# Side-chain edits in a minibinder against a Myroides SHOCT domain-containing protein

Target, a SHOCT domain-containing protein from Myroides: MQLKKQNIPNMKKLFSIIVLLNSTTFFAQTADYGKIRKGKETFTEYISKNGDLIKVGDTLIIGRSLDADGFRFINQNGEKMYVGYEGKKYIPTKIQSHGKEKTGISIWLRSKSFGQYSIDIDYENALSTGEIINPKGRLTKEQAINKLKEKKELLDLQIITQEEYDRIKEEMVKYIN

Starting minibinder, 73 residues: MTVDDLDDAQVERKVGQLFQILDPPELFMFRNAIDAYAKQNGGVVDVAVLRDAMRQFLVTYWDDEDAEAFLRS

A model of the two together, with the target as the first chain:
């Protein structure tokens, strides 16, 4: 769309408008857990409760549903997401706050990773319950212990090598101690 | 203005408007509120359940200014 000016504006006022638009359109917006004051704000990054940085474009993994009839903290177009998406990649395209400072603010991720319907994730609750997995994020102590148990079983069955197990153990001990 | 200032017909109209305008995460949270109050009401969704759910939703998730503007519109 070609901009046509029908008025001869004050050049100082025009420069002020241009500068304001440029300065506001290029800010990265980072949400920081516990410091978000308003709902309905959109962010490009989120520093989560455990300190992990989540960005639009990151790859997360759908975990196991908490409920038998669907995901408790992941919705598909406003309803519980069906369990068939376990293990699928999830790539957020939007990060948005909901709620109020007084009553609590939650951070929701959004994507259309699986089709035409939006998939929206209540990140902190989904993470803590295992409904979403951040493969590059830190683990809880319990998650690290469980991962070690699983890998020890694979080592005992000779599906993985001792070297592979030792690398995993070295990494997991950081979350246990 | 609060949800308690609305009569029953107004409550039904405003709930209908919420279903039309809410973003999917908000719609999910509002449906959960309706279901919770319906459970306390023998599984029946009547205007009292809708009023309670709308009150809880607006108080919990929307700024007071936005909620008041919505209720007045």
């Amino acid at each position: 769309m070609q901009l046509k000016k029908q008025n001869i504006p004050n050049m100082k006022k025009l420069f002020s408008i241009i500068v304001l638009l440029n300065s506001t359109t290029f800010f990265a917006q980072t949400a920081d857990y516990g410091k978000i004051r308003k709902g309905k704000e959109t962010f490009t990054e989120y520093i989560s409760k455990n300190g992990d940085l989540i960005k639009v474009g990151d790859t997360l993994i759908i975990g196991r549903s908490l409920d038998a009839d669907g995901f408790r903290f992941i919705n598909q177009n406003g309803e519980k997401m069906y369990v068939g998406y376990e293990g699928k990649k999830y790539i957020p395209t939007k990060i948005q706050s909901h709620g109020k400072e007084k009553t609590g603010i939650s951070i929701w991720l959004r994507s259309k990773s699986f089709g035409q319907y939006s998939i929206d994730i209540d990140y902190e609750n989904a993470l803590s319950t295992g409904e979403i997995i951040n493969p590059k994020g830190r683990l809880t102590k319990e998650q690290a212990i469980n991962k070690l148990k699983e890998k020890k079983e694979l080592l005992d069955l000779q599906i993985i090598t001792q070297e592979e197990y030792d690398r995993i153990k070295e990494e997991m001990v950081k979350y246990i101690n | 203005m609060t949800v308690d200032d609305l009569d029953d017909a107004q409550v039904e109209r405003k709930v209908g408007q919420l279903f039309q305008i809410l973003d999917p995460p908000e719609l999910f949270m509002f449906r959960n509120a309706i279901d919770a109050y319906a459970k306390q009401n023998g599984g029946v969704v009547d205007v009292a359940v809708l009023r309670d759910a709308m009150r809880q939703f607006l108080v919990t998730y929307w700024d007071d200014e936005d909620a008041e503007a919505f209720l007045r519109s």

The target site combines strand residues K40, H98, W108, R110 and D120 with loop residues F71 to N75, G78 to K80, G99, K100 and T103. Every structure and effect below is a model's prediction, plausible but untested by experiment.

Each mutant is made from, and compared with, the baseline, meaning the best design so far. Residues belong to the binder unless marked as the target's.

1. Q: What does F28→H do in helix 2? A: Predicted affinity falls sharply. The phenylalanine lies against target N75, G78, E79, K80 and W108, and with histidine the binder has no reliable placement. A smaller, more polar ring probably fills this niche poorly.

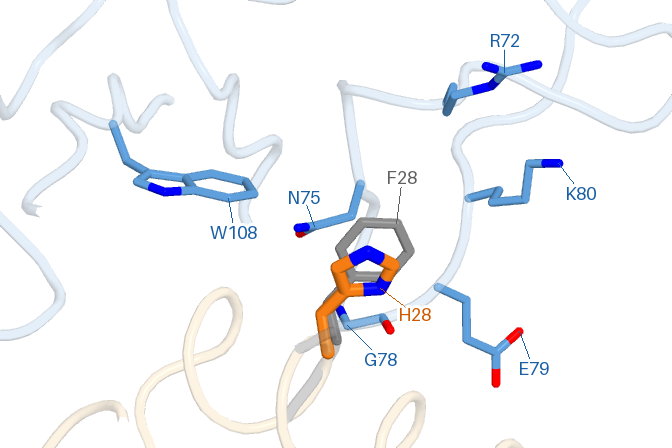
F28→H near target N75, E79, K80 and W108, with the old side chain gray, the new one orange and target residues blue. Here and below, any dashes link polar atoms that lie close in one sampled model; only those that persist from model to model count as bonds in the text.

2. Q: How does Y61→K/D64→W, in helices 3 and 4, compare? A: It scores about level and is not kept. Y61 rests on target G99, whereas lysine only grazes target G99 and K100. Tryptophan gives up the D64 salt bridge to target K100 and finds no lasting partner, while T60 gains packing on target T103. That bridge seems dispensable here.

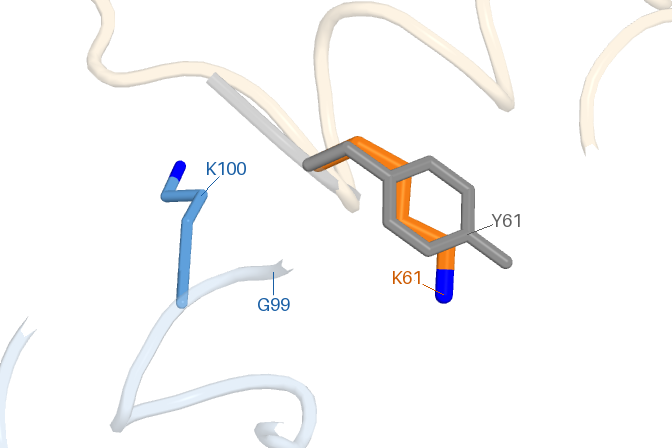
Y61→K beside target G99 and K100.

3. Q: What follows from E26→T in helix 2? A: The mutant is expected to be a much weaker binder. Glutamate forms a salt bridge with target K40 and leans on target H98. Threonine, short and neutral, cannot supply that charge pair, which may be why the modelled complex becomes uncertain.

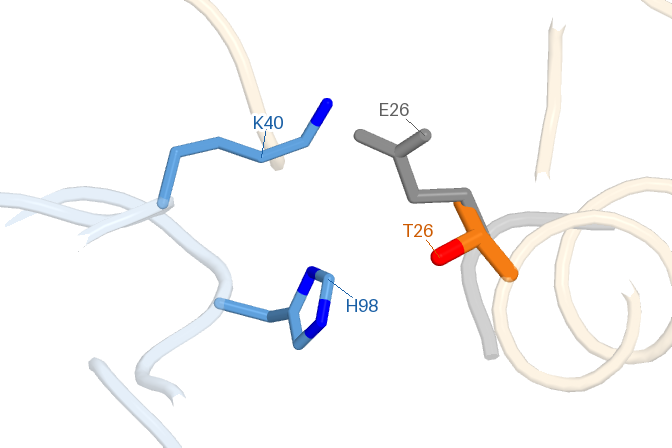
E26→T, laid onto the baseline's pose, with target K40 and H98.

4. Q: How do the loop edits D23→L/D63→A fare? A: They come out far behind in the prediction. D23 pairs with target R110, while D63 only brushes target K38 and K100. Without these acids, no convincing arrangement emerges. The lost salt bridge is a plausible cause, but neither edit is tested alone.

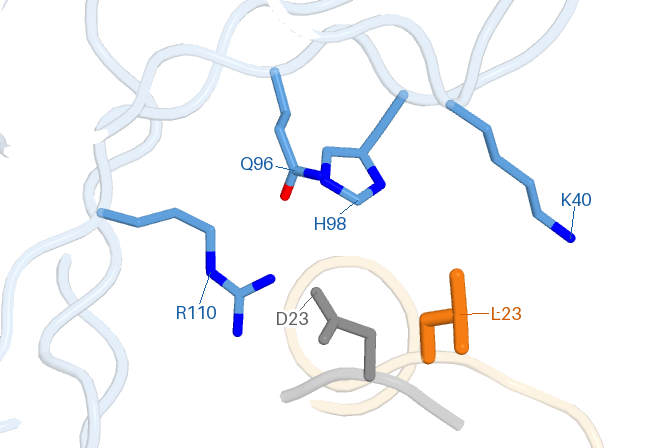
D23→L among target K40, Q96, H98 and R110.

5. Q: What happens with P24→G, in the loop before helix 2? A: Predicted affinity rises, and this becomes the baseline. Proline's contact with target N77 gives way to light touches on target N75, G78, R110 and D120. P25 now reaches target R110, and R31 hydrogen-bonds to the backbone of target N77. Glycine's flexibility may let its neighbours settle closer.

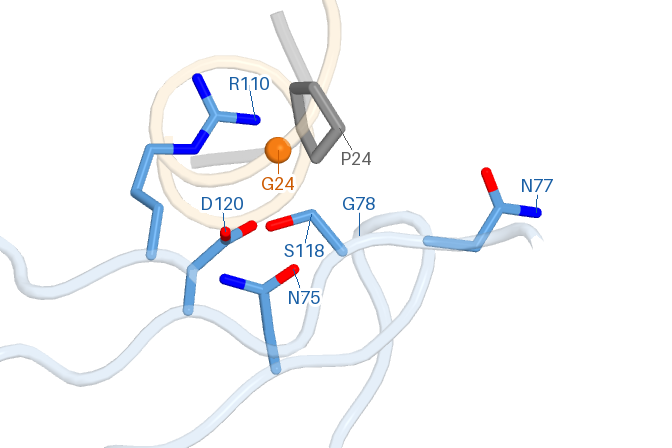
P24→G with target N75, N77, G78, R110 and D120.

6. Q: Where does G24→H/R31→N land? A: It scores far below the baseline. G24 sits lightly against the target, while R31, in helix 2, bonds to the backbone of target N77 and pairs with target E79. The mutant cannot be placed with confidence. Histidine may crowd the loop, though this pair alone cannot assign the blame.

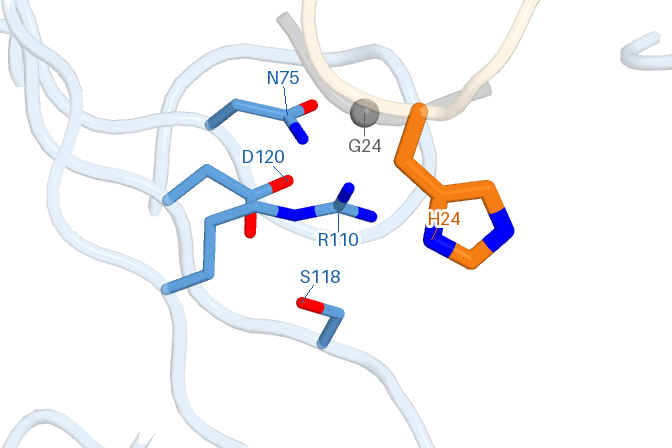
G24→H near target N75, R110, S118 and D120.

7. Q: What is the effect of M29→R in helix 2? A: The edit is computed to be unfavorable. Methionine lies on target H98 and W108; arginine instead makes a hydrogen bond to target S106 and a salt bridge to target D122. These new bonds may not repay the cost of fitting a long, charged group beside the aromatic rings.

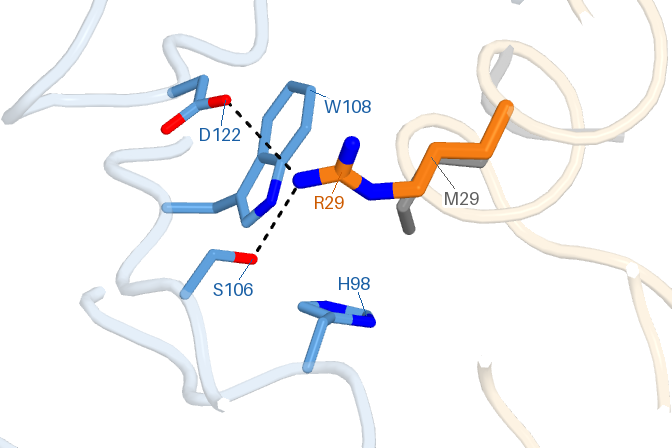
M29→R with target H98, S106, W108 and D122.

8. Q: What about Y61→M/D63→E, in helix 3 and the following loop? A: The pair comes out ahead in the prediction and is carried forward. Methionine keeps tyrosine's contact with target G99 and adds target H98, and the longer glutamate lies against target K100, which aspartate only skims. F28 also gains target F73 and I74. Flexible reach may help at either position, but the credit cannot be divided.

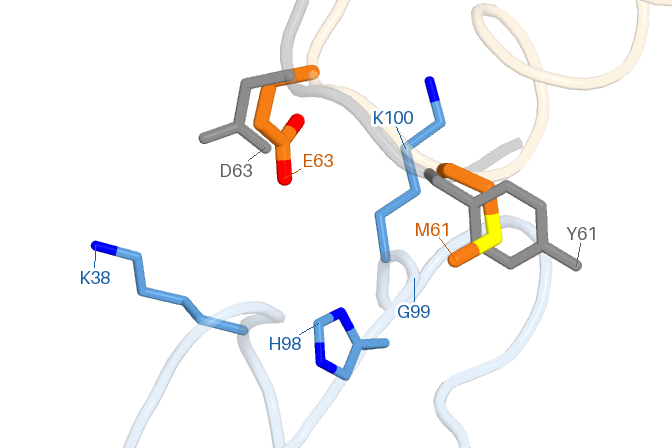
Y61→M/D63→E beside target K38, H98, G99 and K100.

9. Q: How does F28→R fare? A: It is expected to give a far weaker binder. Phenylalanine spans target R72 to N75, G78 to K80 and W108. Arginine retains only target N75 and G78, and M29 loses target H98. As with histidine, polarity seems a poor replacement for a broad nonpolar ring.

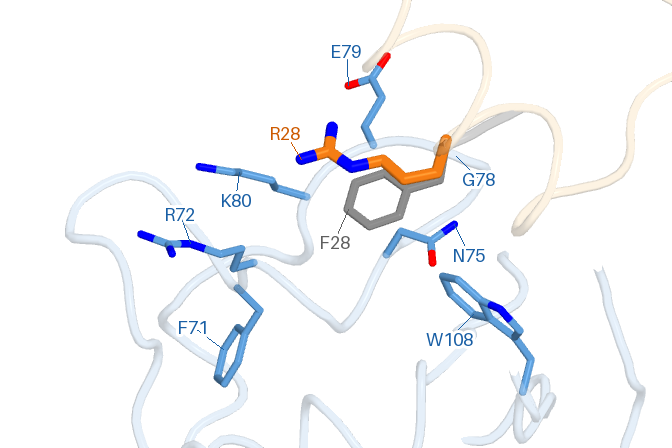
F28→R among target R72, N75, G78, E79, K80 and W108.

10. Q: What does E26→Y/T60→W do? A: Predicted affinity drops steeply. In the baseline, E26 pairs with target K40 and the backbone of T60, in helix 3, bonds to target T103. The mutant has no dependable pose. Losing the acid would fit the E26→T result, although the bulky tryptophan may contribute.

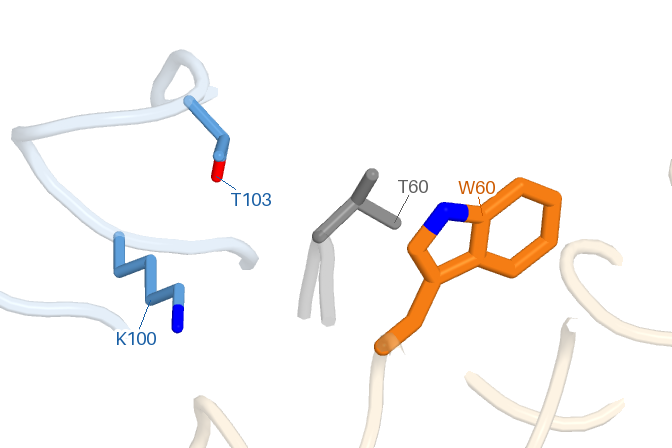
T60→W, laid onto the baseline's pose, with target K100 and T103.

11. Q: How does M29→V compare? A: Predicted affinity is about unchanged, and methionine stays. The short valine loses target H98 and scarcely reaches target W108. That packing thus appears optional, suggesting that arginine's trouble here lies in its charge or size.

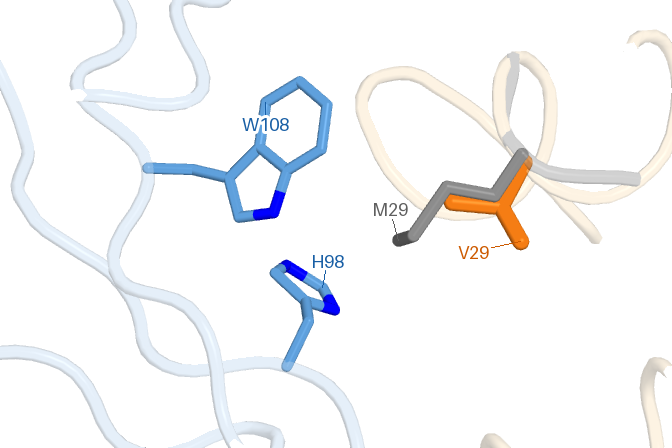
M29→V beside target H98 and W108.

12. Q: What comes of L27→F in helix 2? A: It is computed to be roughly neutral, so leucine remains. Either side chain rests on target G78. R31 gains a hydrogen bond to that glycine's backbone, while F28 loses target R72. The larger ring apparently finds little extra surface to cover.

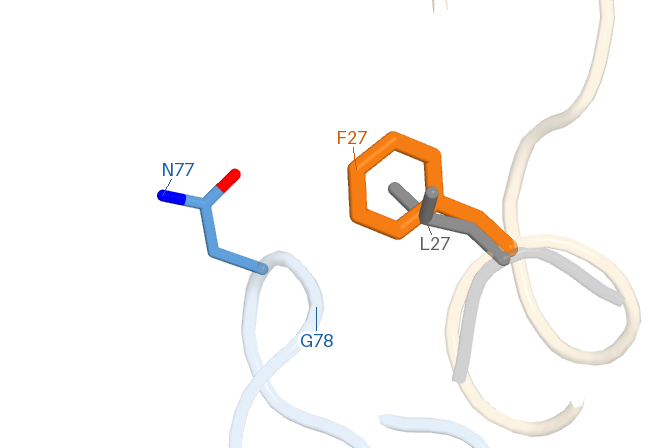
L27→F near target N77 and G78.

13. Q: What does R31→N do by itself? A: The mutant is expected to be a stronger binder and becomes the baseline. Arginine's salt bridge to target E79 and its bond to the backbone of target N77 are exchanged for a hydrogen bond to the backbone of target G78. A compact amide may suit this loop with less flexibility to give up. This points to H24 as the problem in mutant 6, though the baselines differ.

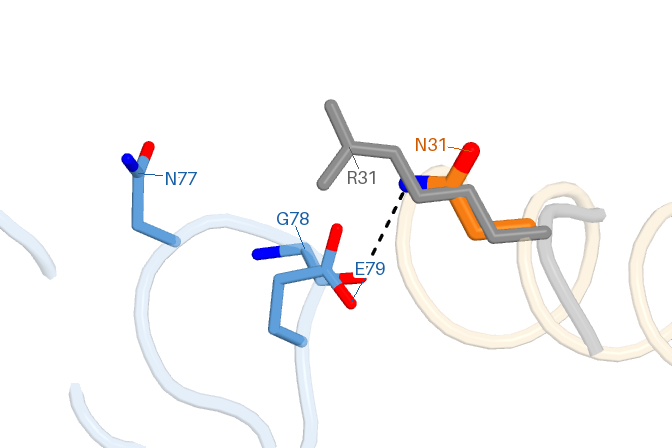
R31→N with target N77, G78 and E79.

14. Q: What if G24→P/M61→Y restores the starting residues at those positions? A: The mutant scores far below the baseline. Proline, which has no backbone NH, loses glycine's hydrogen bond to target N75, and tyrosine loses target H98. P25 slips off target R110, and F28 off target F73 and I74. D23 pairs with target R110 but also nears the like-charged target D120. The pattern mirrors mutants 5 and 8 without isolating either edit.

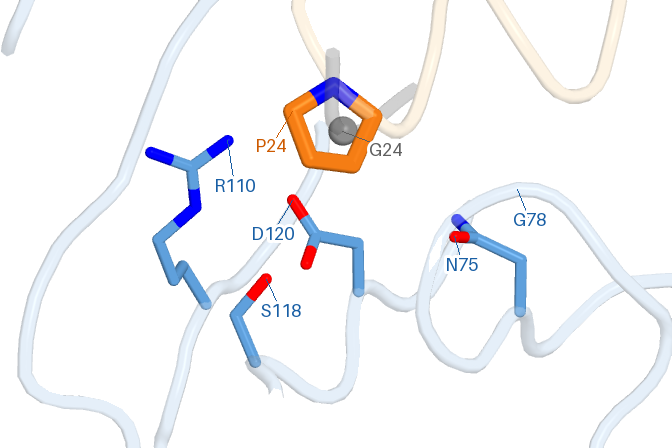
G24→P near target N75, G78, R110, S118 and D120.

15. Q: What is the effect of W62→Q, in the loop after helix 3? A: It is computed to be strongly unfavorable. W62 bonds to target K100 through its backbone, which glutamine could also do, yet the mutant's placement becomes unreliable. The contacts do not explain this; perhaps the large ring holds the binder's loop in shape.

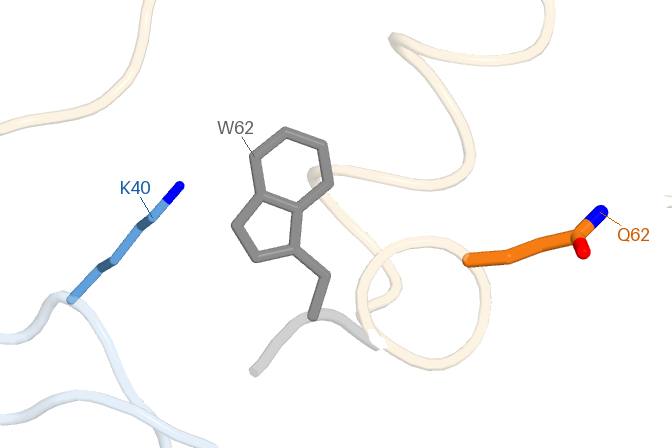
W62→Q, laid onto the baseline's pose, with target K40.

16. Q: Where does P25→L, early in helix 2, land? A: It comes out far behind in the prediction. Proline fits against target H98, W108, R110 and D120, of which leucine keeps only H98 and W108. G24 loses its bond to target N75, E26 loses target K40 and H98, and binder K39 approaches the like-charged target R72. The compact, rigid proline probably positions this whole segment.

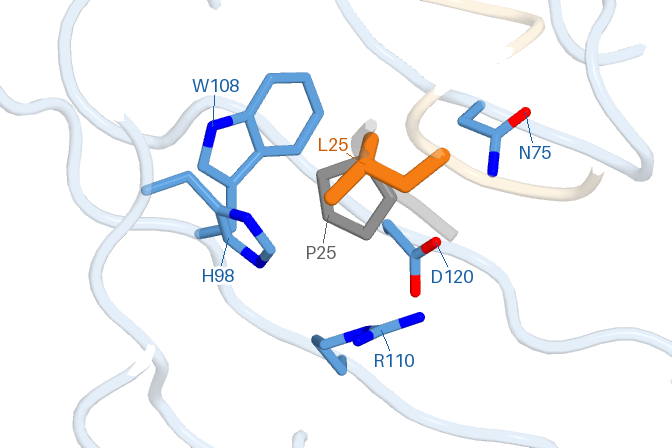
P25→L among target N75, H98, W108, R110 and D120.

17. Q: How does F28→H fare on the present baseline? A: Predicted affinity again falls sharply. Histidine hydrogen-bonds to target N75 and touches target G78 and W108, but gives up target R72, F73, I74, E79 and K80. Although D23 gains a salt bridge to target R110, G24, M29 and E63 lose their links to target N75, H98 and K100, respectively. New polar bonds seem unable to replace phenylalanine's broad packing.

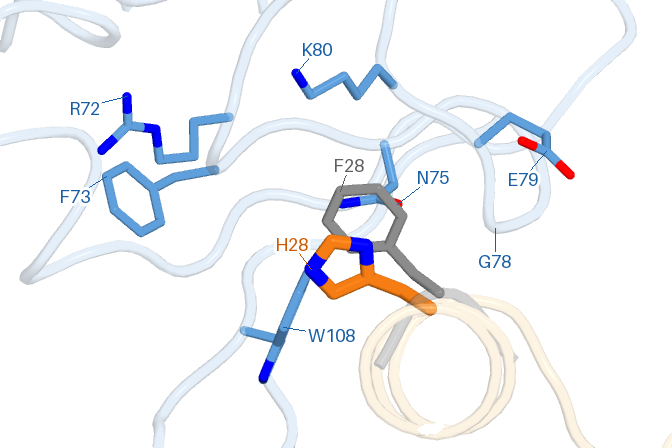
F28→H with target R72, F73, N75, G78, E79, K80 and W108.

The best design is mutant 13, which carries P24→G/R31→N/Y61→M/D63→E. It is expected to be a far stronger binder than the start, and its interface is modelled with confidence.

Final sequence: MTVDDLDDAQVERKVGQLFQILDGPELFMFNNAIDAYAKQNGGVVDVAVLRDAMRQFLVTMWEDEDAEAFLRS

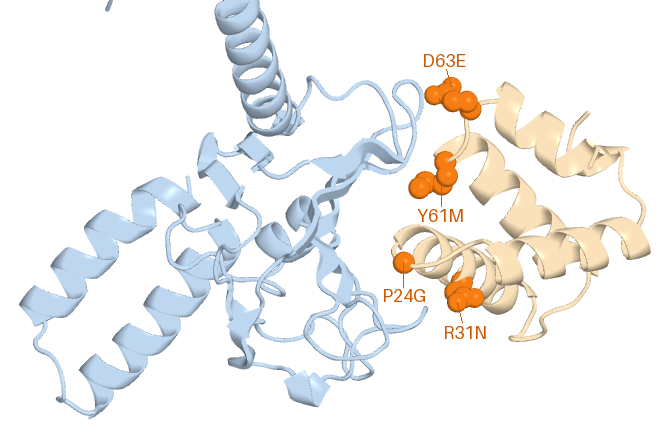
The final complex, with the target pale blue, the binder pale orange and side chains that differ from the start as orange spheres.

The predictions favor an interface built on binder helix 2: a nonpolar phenylalanine at 28 between the target's R72 to K80 loop and W108, a compact proline at 25 against the target's strands, and a glutamate at 26 for target K40. Around this core they prefer glycine at 24 and asparagine at 31, each hydrogen-bonded to that target loop.

Near target H98 to K100, they favor keeping W62 and combining methionine at 61 with glutamate at 63. Positions 27 and 29 tolerate the nonpolar alternatives tried. The changes to avoid are polar or charged residues at 28, arginine at 29, leucine at 25, glutamine at 62, loss of the acid at 26 and, probably, bulk at 24. An added salt bridge or hydrogen bond does not by itself ensure higher predicted affinity.